Student: My target, RibT from Lactobacillaceae, has a phenylalanine in a loop between a strand and a helix. What suits the surface around it?

Target sequence: MLVKYKNDYEKIAMGLLSFVPDLKPLDHLQTEMALYQNDPEYLLYLWRPADSRDFAGVVGVQVSQDIILVRHISLMPSERGTHQTFMVFDELAKLYPHQKLMGTFETTPLLVKWEKQRGEEPTPPEDDPR

Starting minibinder: RRRRRRRRFMREYFEEILRAKQRLRAANDDGEGRREIRKVFYYMLKRLVRFFKDDEDVDVFLAALLA

Structure prediction before any mutation:
Amino acid sequence: MLVKYKNDYEKIAMGLLSFVPDLKPLDHLQTEMALYQNDPEYLLYLWRPADSRDFAGVVGVQVSQDIILVRHISLMPSERGTHQTFMVFDELAKLYPHQKLMGTFETTPLLVKWEKQRGEEPTPPEDDPR
Amino acid sequence: RRRRRRRRFMREYFEEILRAKQRLRAANDDGEGRREIRKVFYYMLKRLVRFFKDDEDVDVFLAALLA
Repeated sequence: MLVKYKNDYEKIAMGLLSFVPDLKPLDHLQTEMALYQNDPEYLLYLWRPADSRDFAGVVGVQVSQDIILVRHISLMPSERGTHQTFMVFDELAKLYPHQKLMGTFETTPLLVKWEKQRGEEPTPPEDDPR
Repeated sequence: RRRRRRRRFMREYFEEILRAKQRLRAANDDGEGRREIRKVFYYMLKRLVRFFKDDEDVDVFLAALLA
């Protein structure tokens, strides 16, 4: 279940986002949080597993008319896995049924795998040994 | 307007592609790390072209990127 960010969730949201390597420096993290706090095109969602009362993940997006850019996604170590990541993307797709998900350099590999398991598009080889 | 939001989104995505190019240029390892970076960069370019086919701003960006 995706829950839209509210300032009440700032501490947990920052904690989850700090797992993203590019956001580990505090100044980078603060700049990222400011986007979600001050700009209506940038939205942050907290993810709560169906069997938990606690947030176990976070996903930050930039919304446009046709496209959703997945800027960052982070899950608690206990919830990390391909399956949990795909559940988050499934919920994003339900929230934005008329937009296409696109990724950054960091999130694109996850989205490629997600699209492949859905059978929507062929993906380029991602594990080609040579 | 829709054009303004589209251009803002495209600018953000162009910056992400430039970041991928910078990582590829900085990679000195011929191994799996550099190959993975190249796969992501290529995939991002393919999606840009597919979703924004015939877009003048995309054509300008691609020309600058490849120069």

Tutor: Every structure and every change in binding here is a prediction, with nothing measured. Each mutant is compared with the parent sequence, the best design so far. The starting binder has no reliable placement on the target.

Student: True or false: R to M at position 23 with K to W at position 39 would favor binding.

Tutor: False; it is predicted to disfavor binding. Two positive charges give way to hydrophobic side chains, but neither design docks convincingly, so contacts cannot explain it.

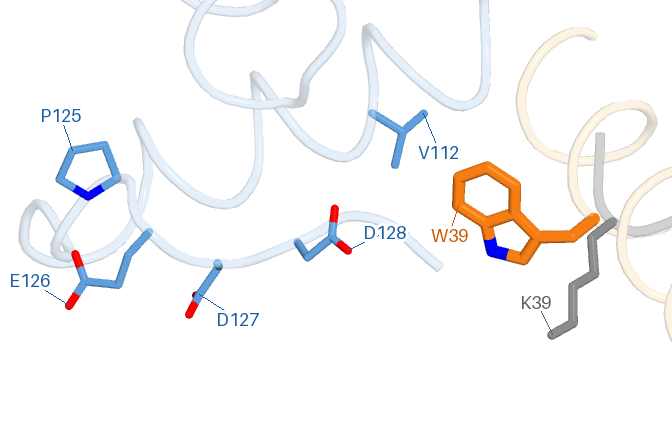
K to W at position 39 near target V112 and P125, with the old side chain gray, the new one orange and target residues blue. Throughout, dashed lines are the polar contacts of just the one model drawn; the description keeps to bonds found in a majority of the models.

Student: Rate F to W at position 51 as positive, negative or null for affinity.

Tutor: Null, by prediction. The tryptophan, on the binder's second helix, rests against target I67, K100 and M102, but the design fares about the same, so F stays.

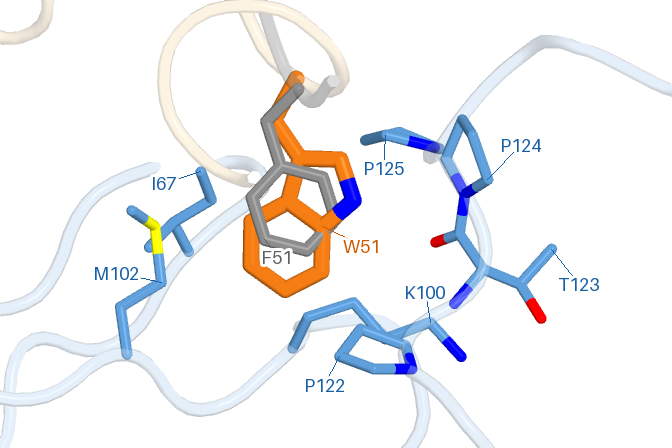
F to W at position 51, with target I67, K100 and M102.

Student: Would I get a better binder by ordering R to Q at position 5, E to D at 12 and 16, and R to I at 47?

Tutor: No, a worse one is predicted. With no trustworthy pose before or after, the cause is unclear.

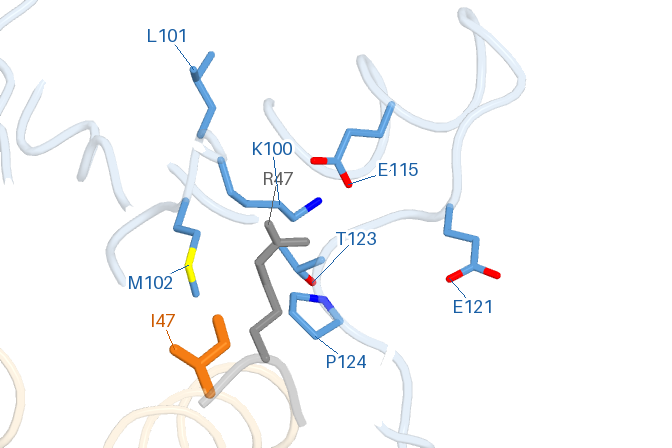
R to I at position 47, with target L101, M102 and E115.

Student: True or false: F to I at position 9 would favor binding.

Tutor: True, with a large predicted gain. The binder now docks, and this isoleucine on its first helix nestles against target Q62, V63, S64 and I67. A compact, branched side chain probably fits this strand surface better than a broad ring. This becomes the parent sequence.

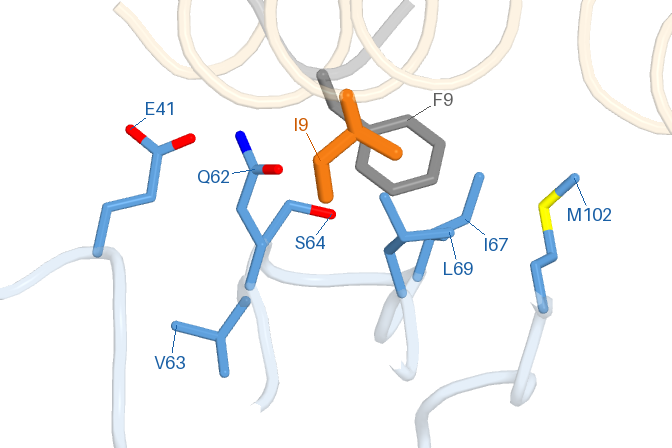
F to I at position 9, with target Q62, V63, S64 and I67.

Student: How would you rate R to S at position 1 with R to A at 23?

Tutor: Positive, the model suggests. Position 1 makes no lasting contact either way. Binder R23 touches target F105, the loop phenylalanine, and forms a salt bridge with target E106; alanine keeps only the ring contact. That bridge seems dispensable, though neither mutation can claim the gain alone. Both carry forward.

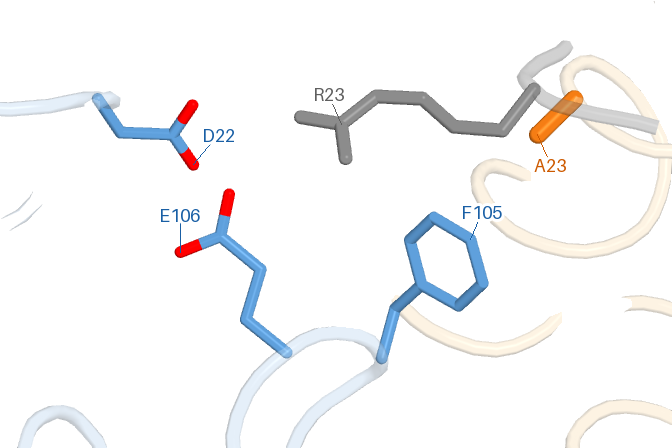
R to A at position 23, with target D22, F105 and E106.

Student: Would ordering E to D at position 16 give me a better binder?

Tutor: No, a far worse one is expected. Binder E16 lies against target T104 and hydrogen-bonds to the F105 backbone. Aspartate, one carbon shorter, keeps both interactions and also touches F105, while binder R5 loses target S64. These contacts hardly account for so large a drop.

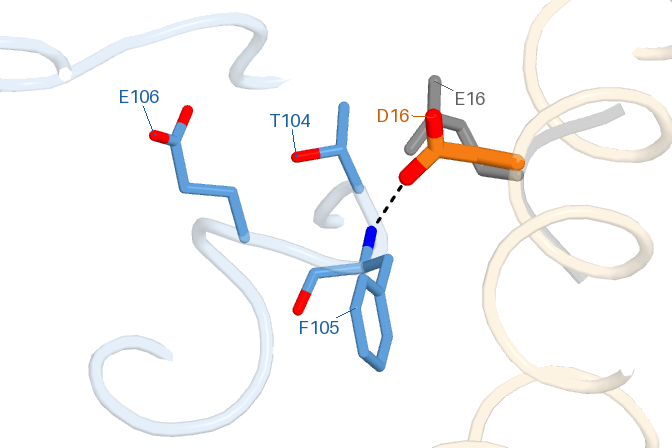
E to D at position 16, with target T104, F105 and E106.

Student: True or false: binding would benefit from E to D at position 16, R to F at 19, Y to F at 43 and L to N at 48.

Tutor: False; predicted binding falls sharply, and the pose becomes unreliable. In the parent sequence, R19 pairs with target D22 and E106, and Y43 hydrogen-bonds to target E115. Phenylalanine can do neither. Binder L48 has no steady contact. Since D16 is very costly alone, the others' share is unknown.

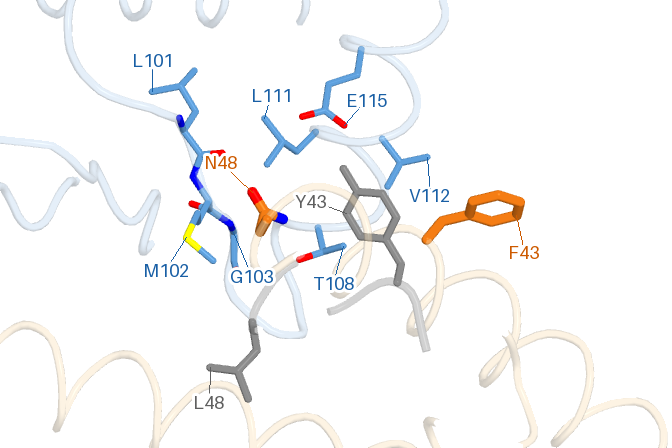
Y to F at position 43 and L to N at 48, overlaid on the parent sequence's pose, with target T108, V112 and E115.

Student: Rate R to K at position 6 with A to Y at 20.

Tutor: Strongly negative, by prediction. Lysine keeps arginine's salt bridge to target D66. Tyrosine, like alanine, touches target F105 and adds a hydrogen bond to its backbone, but binder I37 and V40 both lose F105. The bulky ring may crowd them out, although this pair alone cannot establish that.

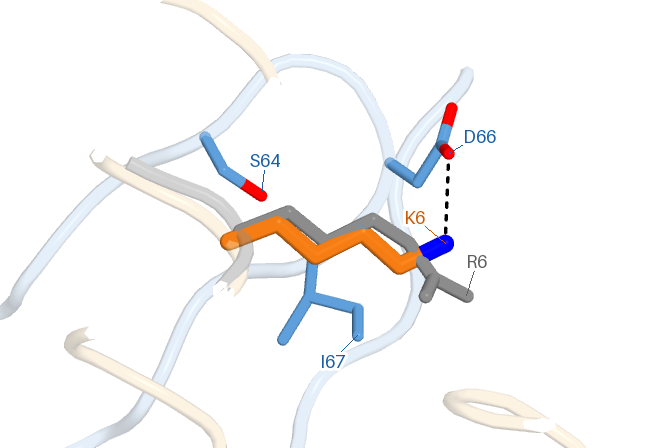
R to K at position 6, with target S64, D66 and I67.

Student: Would ordering R to A at position 4 improve my binder?

Tutor: No, an equivalent binder is predicted. Neither side chain engages the target consistently. Binder R8 loses its contacts with target D39 and E41 at no apparent cost. The parent sequence stays.

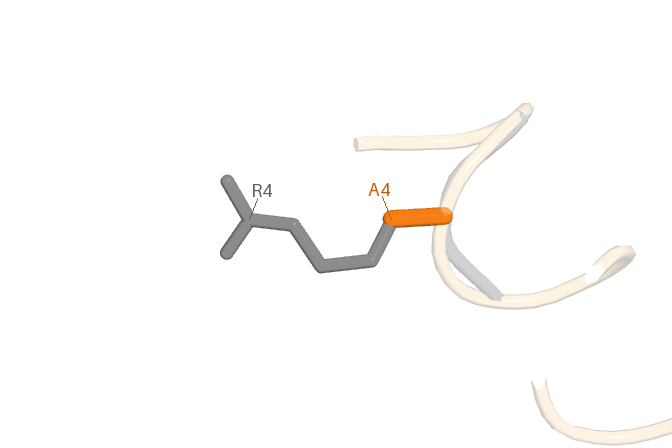
R to A at position 4, with no target residue close enough to draw.

Student: True or false: I to M at position 37 with V to A at 40 would favor binding.

Tutor: False; the model disfavors it. Both sit on the second helix. Methionine keeps isoleucine's contact with target F105. Valine spans target F105, T108 and P109, whereas alanine misses T108. Thinner packing may contribute, but the two mutations aren't separated.

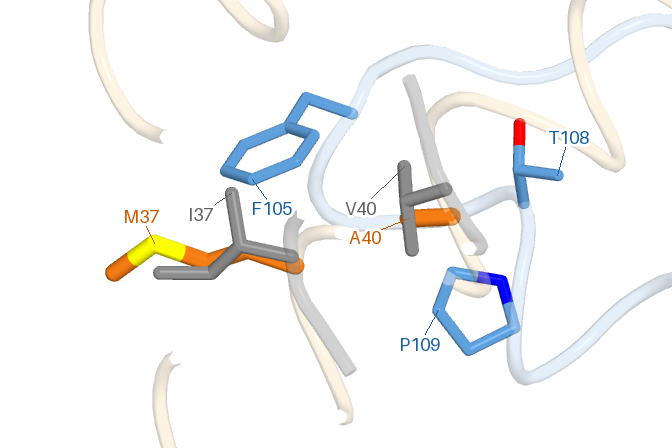
V to A at position 40 and I to M at 37, with target F105, T108 and P109.

Student: Rate E to R at position 12, E to A at 16, M to Q at 44 and F to L at 52.

Tutor: Very negative in the prediction, with no dependable pose left. Binder E12 pairs with target R71, which arginine would repel, and alanine lacks the hydrogen-bonding group of E16. Binder M44 covers target T104, F105 and T108, and F52 covers target I67 and M102; one replacement is more polar, the other smaller. Any of these could matter.

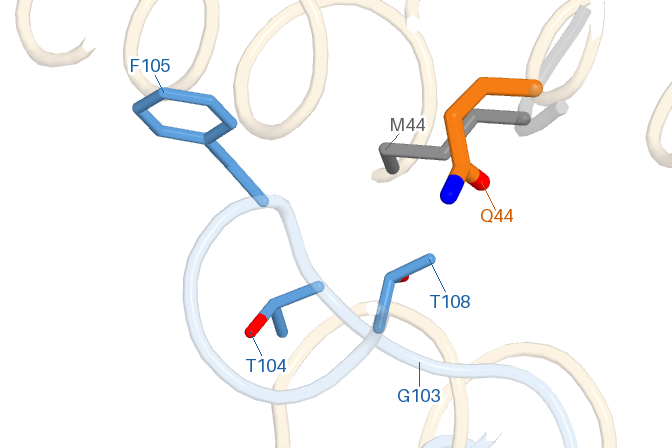
M to Q at position 44, overlaid on the parent sequence's pose, with target T104, F105 and T108.

Student: Would ordering R to K at position 6 alone give me a better binder?

Tutor: No, the prediction is about level, so it isn't kept. Arginine's salt bridge to target D66 gives way to glancing contacts with target S64, D66 and I67. That tolerance points to tyrosine at 20 as the likely problem in the earlier pair.

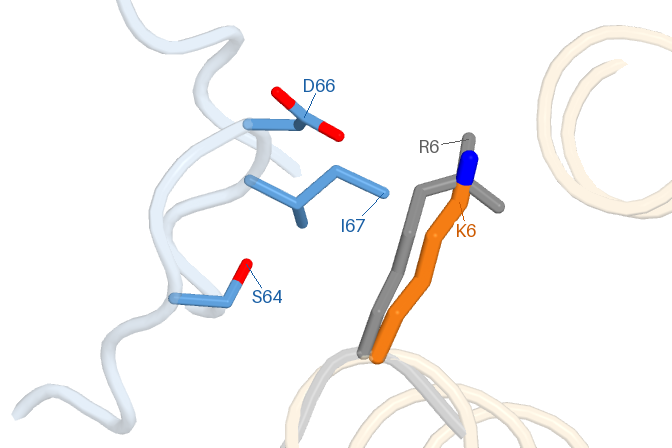
R to K at position 6, with target S64, D66 and I67.

Student: True or false: L to Y at position 48 would favor binding.

Tutor: False; predicted binding is essentially unaffected. Neither residue holds a contact with the target, so the added ring seems to have nothing to grip. Leucine stays.

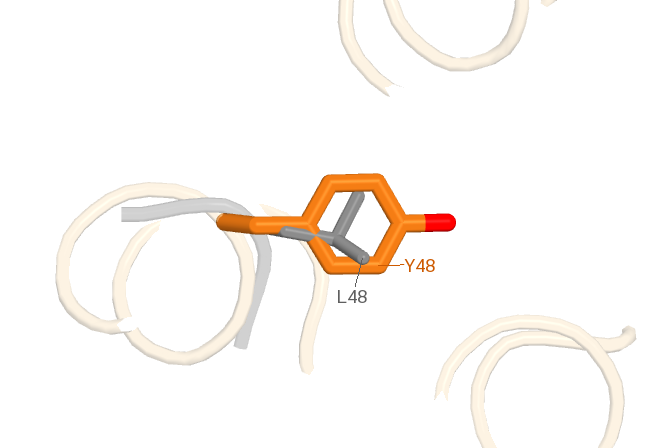
L to Y at position 48, with no target residue close enough to draw.

Student: Rate R to D at position 2, R to K at 6, E to I at 12 and R to N at 47.

Tutor: Positive, by prediction, and this becomes the parent sequence. Binder R2 hydrogen-bonds to target Q65; aspartate bonds to that residue's backbone and also touches target S64. Lysine keeps the bridge to target D66 and adds I67. Isoleucine gives up the bridge to target R71 but stays against L69, a natural hydrophobic partner, which binder I9 now reaches too. Asparagine loses arginine's bonds to target E115 and the L101 backbone, merely grazing M102. The gain belongs to the group, despite two lost salt bridges at mutated positions.

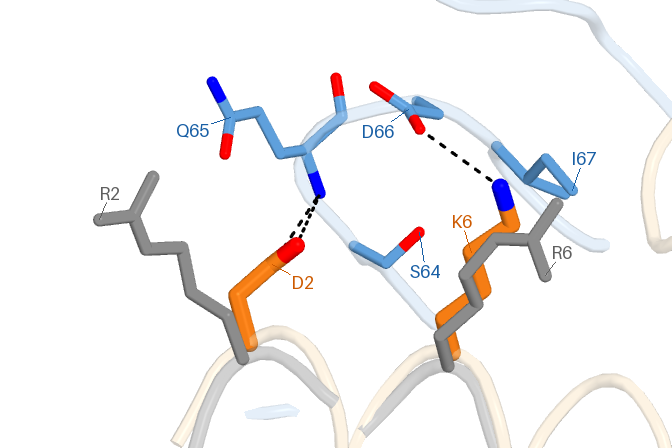
R to K at position 6 and R to D at 2, with target S64, Q65, D66 and I67.

Student: Would ordering A to Y at position 20 with V to Y at 40 give me a better binder?

Tutor: No, a much worse one is predicted. Position 20 still touches target F105, but position 40 trades F105 for target V112. Binder I9 loses target V63 and L69, and binder M44 loses T104. Two large rings may shift the whole binder out of its fit.

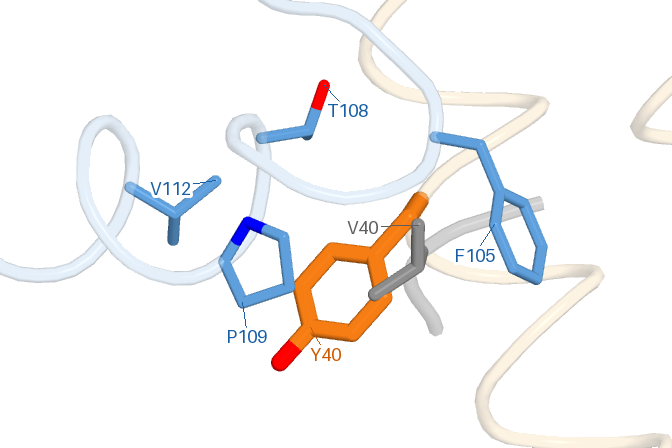
V to Y at position 40, with target F105, T108, P109 and V112.

Student: True or false: E to S at position 16 would favor binding.

Tutor: False; it is predicted to weaken binding. Serine keeps the contact with target T104 and the bond to the F105 backbone, but binder R19 loses target D22 and binder I37 loses F105. Glutamate may seat its neighbors better. Length alone cannot be the explanation, since the longer aspartate costs its parent sequence more than serine does here.

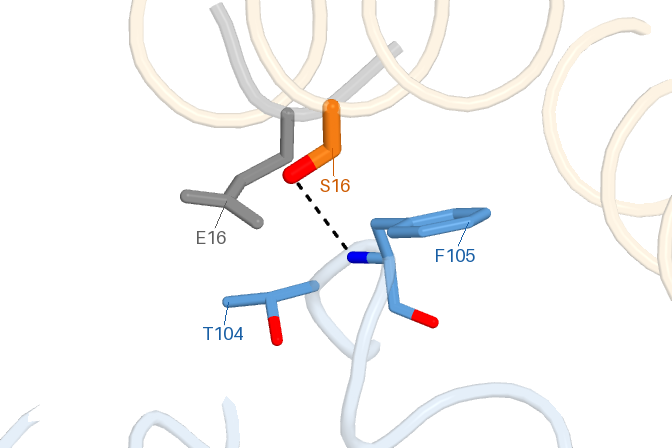
E to S at position 16, with target T104 and F105.

Student: Rate R to M at position 5, I to L at 9, M to E at 44 and R to I at 50.

Tutor: Heavily negative, says the model, and the docking becomes uncertain. Binder R5 lies against target E41, while R50 has no regular partner. Leucine changes the branching that fits target Q62, V63, I67 and L69, and glutamate puts a charge where methionine meets target F105. Those two are plausible but unproven causes.

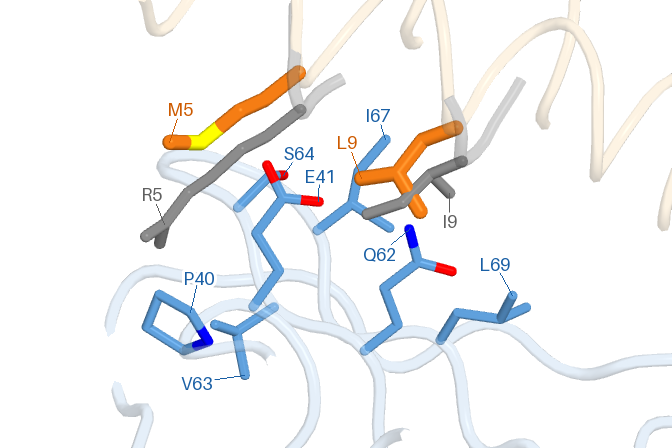
I to L at position 9 and R to M at 5, with target E41, Q62, V63, I67 and L69.

Student: Would I get a better binder from I to M at position 12, A to I at 20, A to V at 23 and F to Y at 51?

Tutor: No, a far worse one is expected. Position 12 keeps target L69, position 20 keeps F105, and position 51 keeps K100 and M102. However, binder V23 and M44 both lose target F105, and binder R19 loses D22. Extra bulk near the ring is again a suspect, though nothing isolates it.

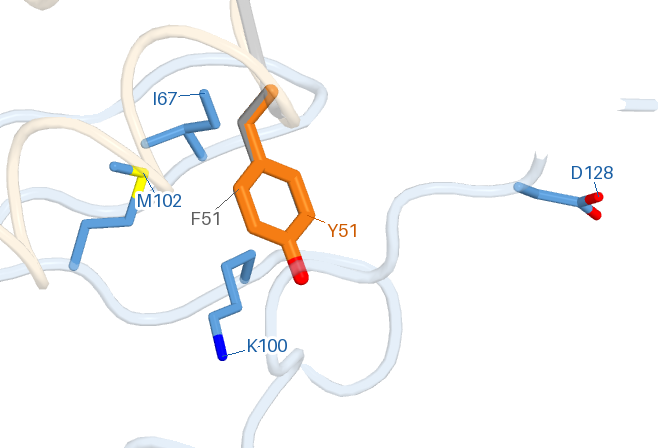
F to Y at position 51, with target I67, K100 and M102.

Student: Which design comes out best?

Tutor: The one carrying S1, D2, K6, I9, I12, A23 and N47. It is predicted to bind far better than the start, with a confidently modelled interface.

Best sequence: SDRRRKRRIMRIYFEEILRAKQALRAANDDGEGRREIRKVFYYMLKNLVRFFKDDEDVDVFLAALLA

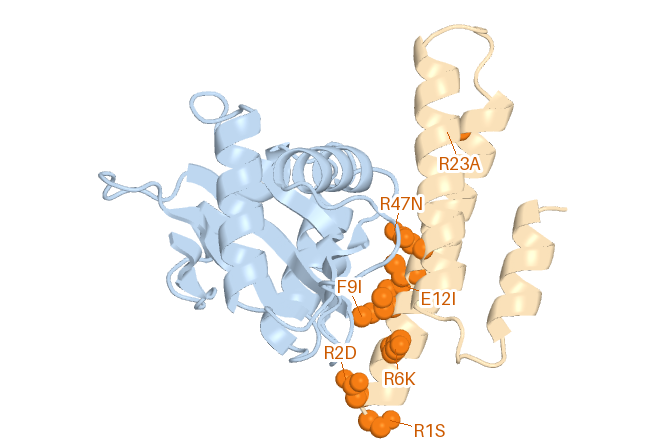
The final complex, with the target pale blue, the binder pale orange and side chains that differ from the start as orange spheres.

Student: So what does this target want?

Tutor: The predictions favor close hydrophobic packing on two patches. On the target's strands, binder I9 meets Q62, V63, I67 and L69, and it is the one mutation shown to help by itself. Binder I12 also covers L69, while the aromatic Y13, F51 and F52 gather around target M102. Around target F105, they favor alanines at 20 and 23, with the nonpolar I37, V40 and M44 on the second helix.

Among polar residues, they favor binder E16 at the target's F105 backbone over aspartate or serine. The best design also has binder R19 at target D22 and E106, Y43 at E115, D2 at Q65, K6 at D66 and R8 at E41, though their individual worth is less certain.

They argue against phenylalanine at 9 and bulk at 20 and, more tentatively, against resizing 40 or making 44 polar. Changes at 4 and 48, which make no steady contact, bring no predicted benefit.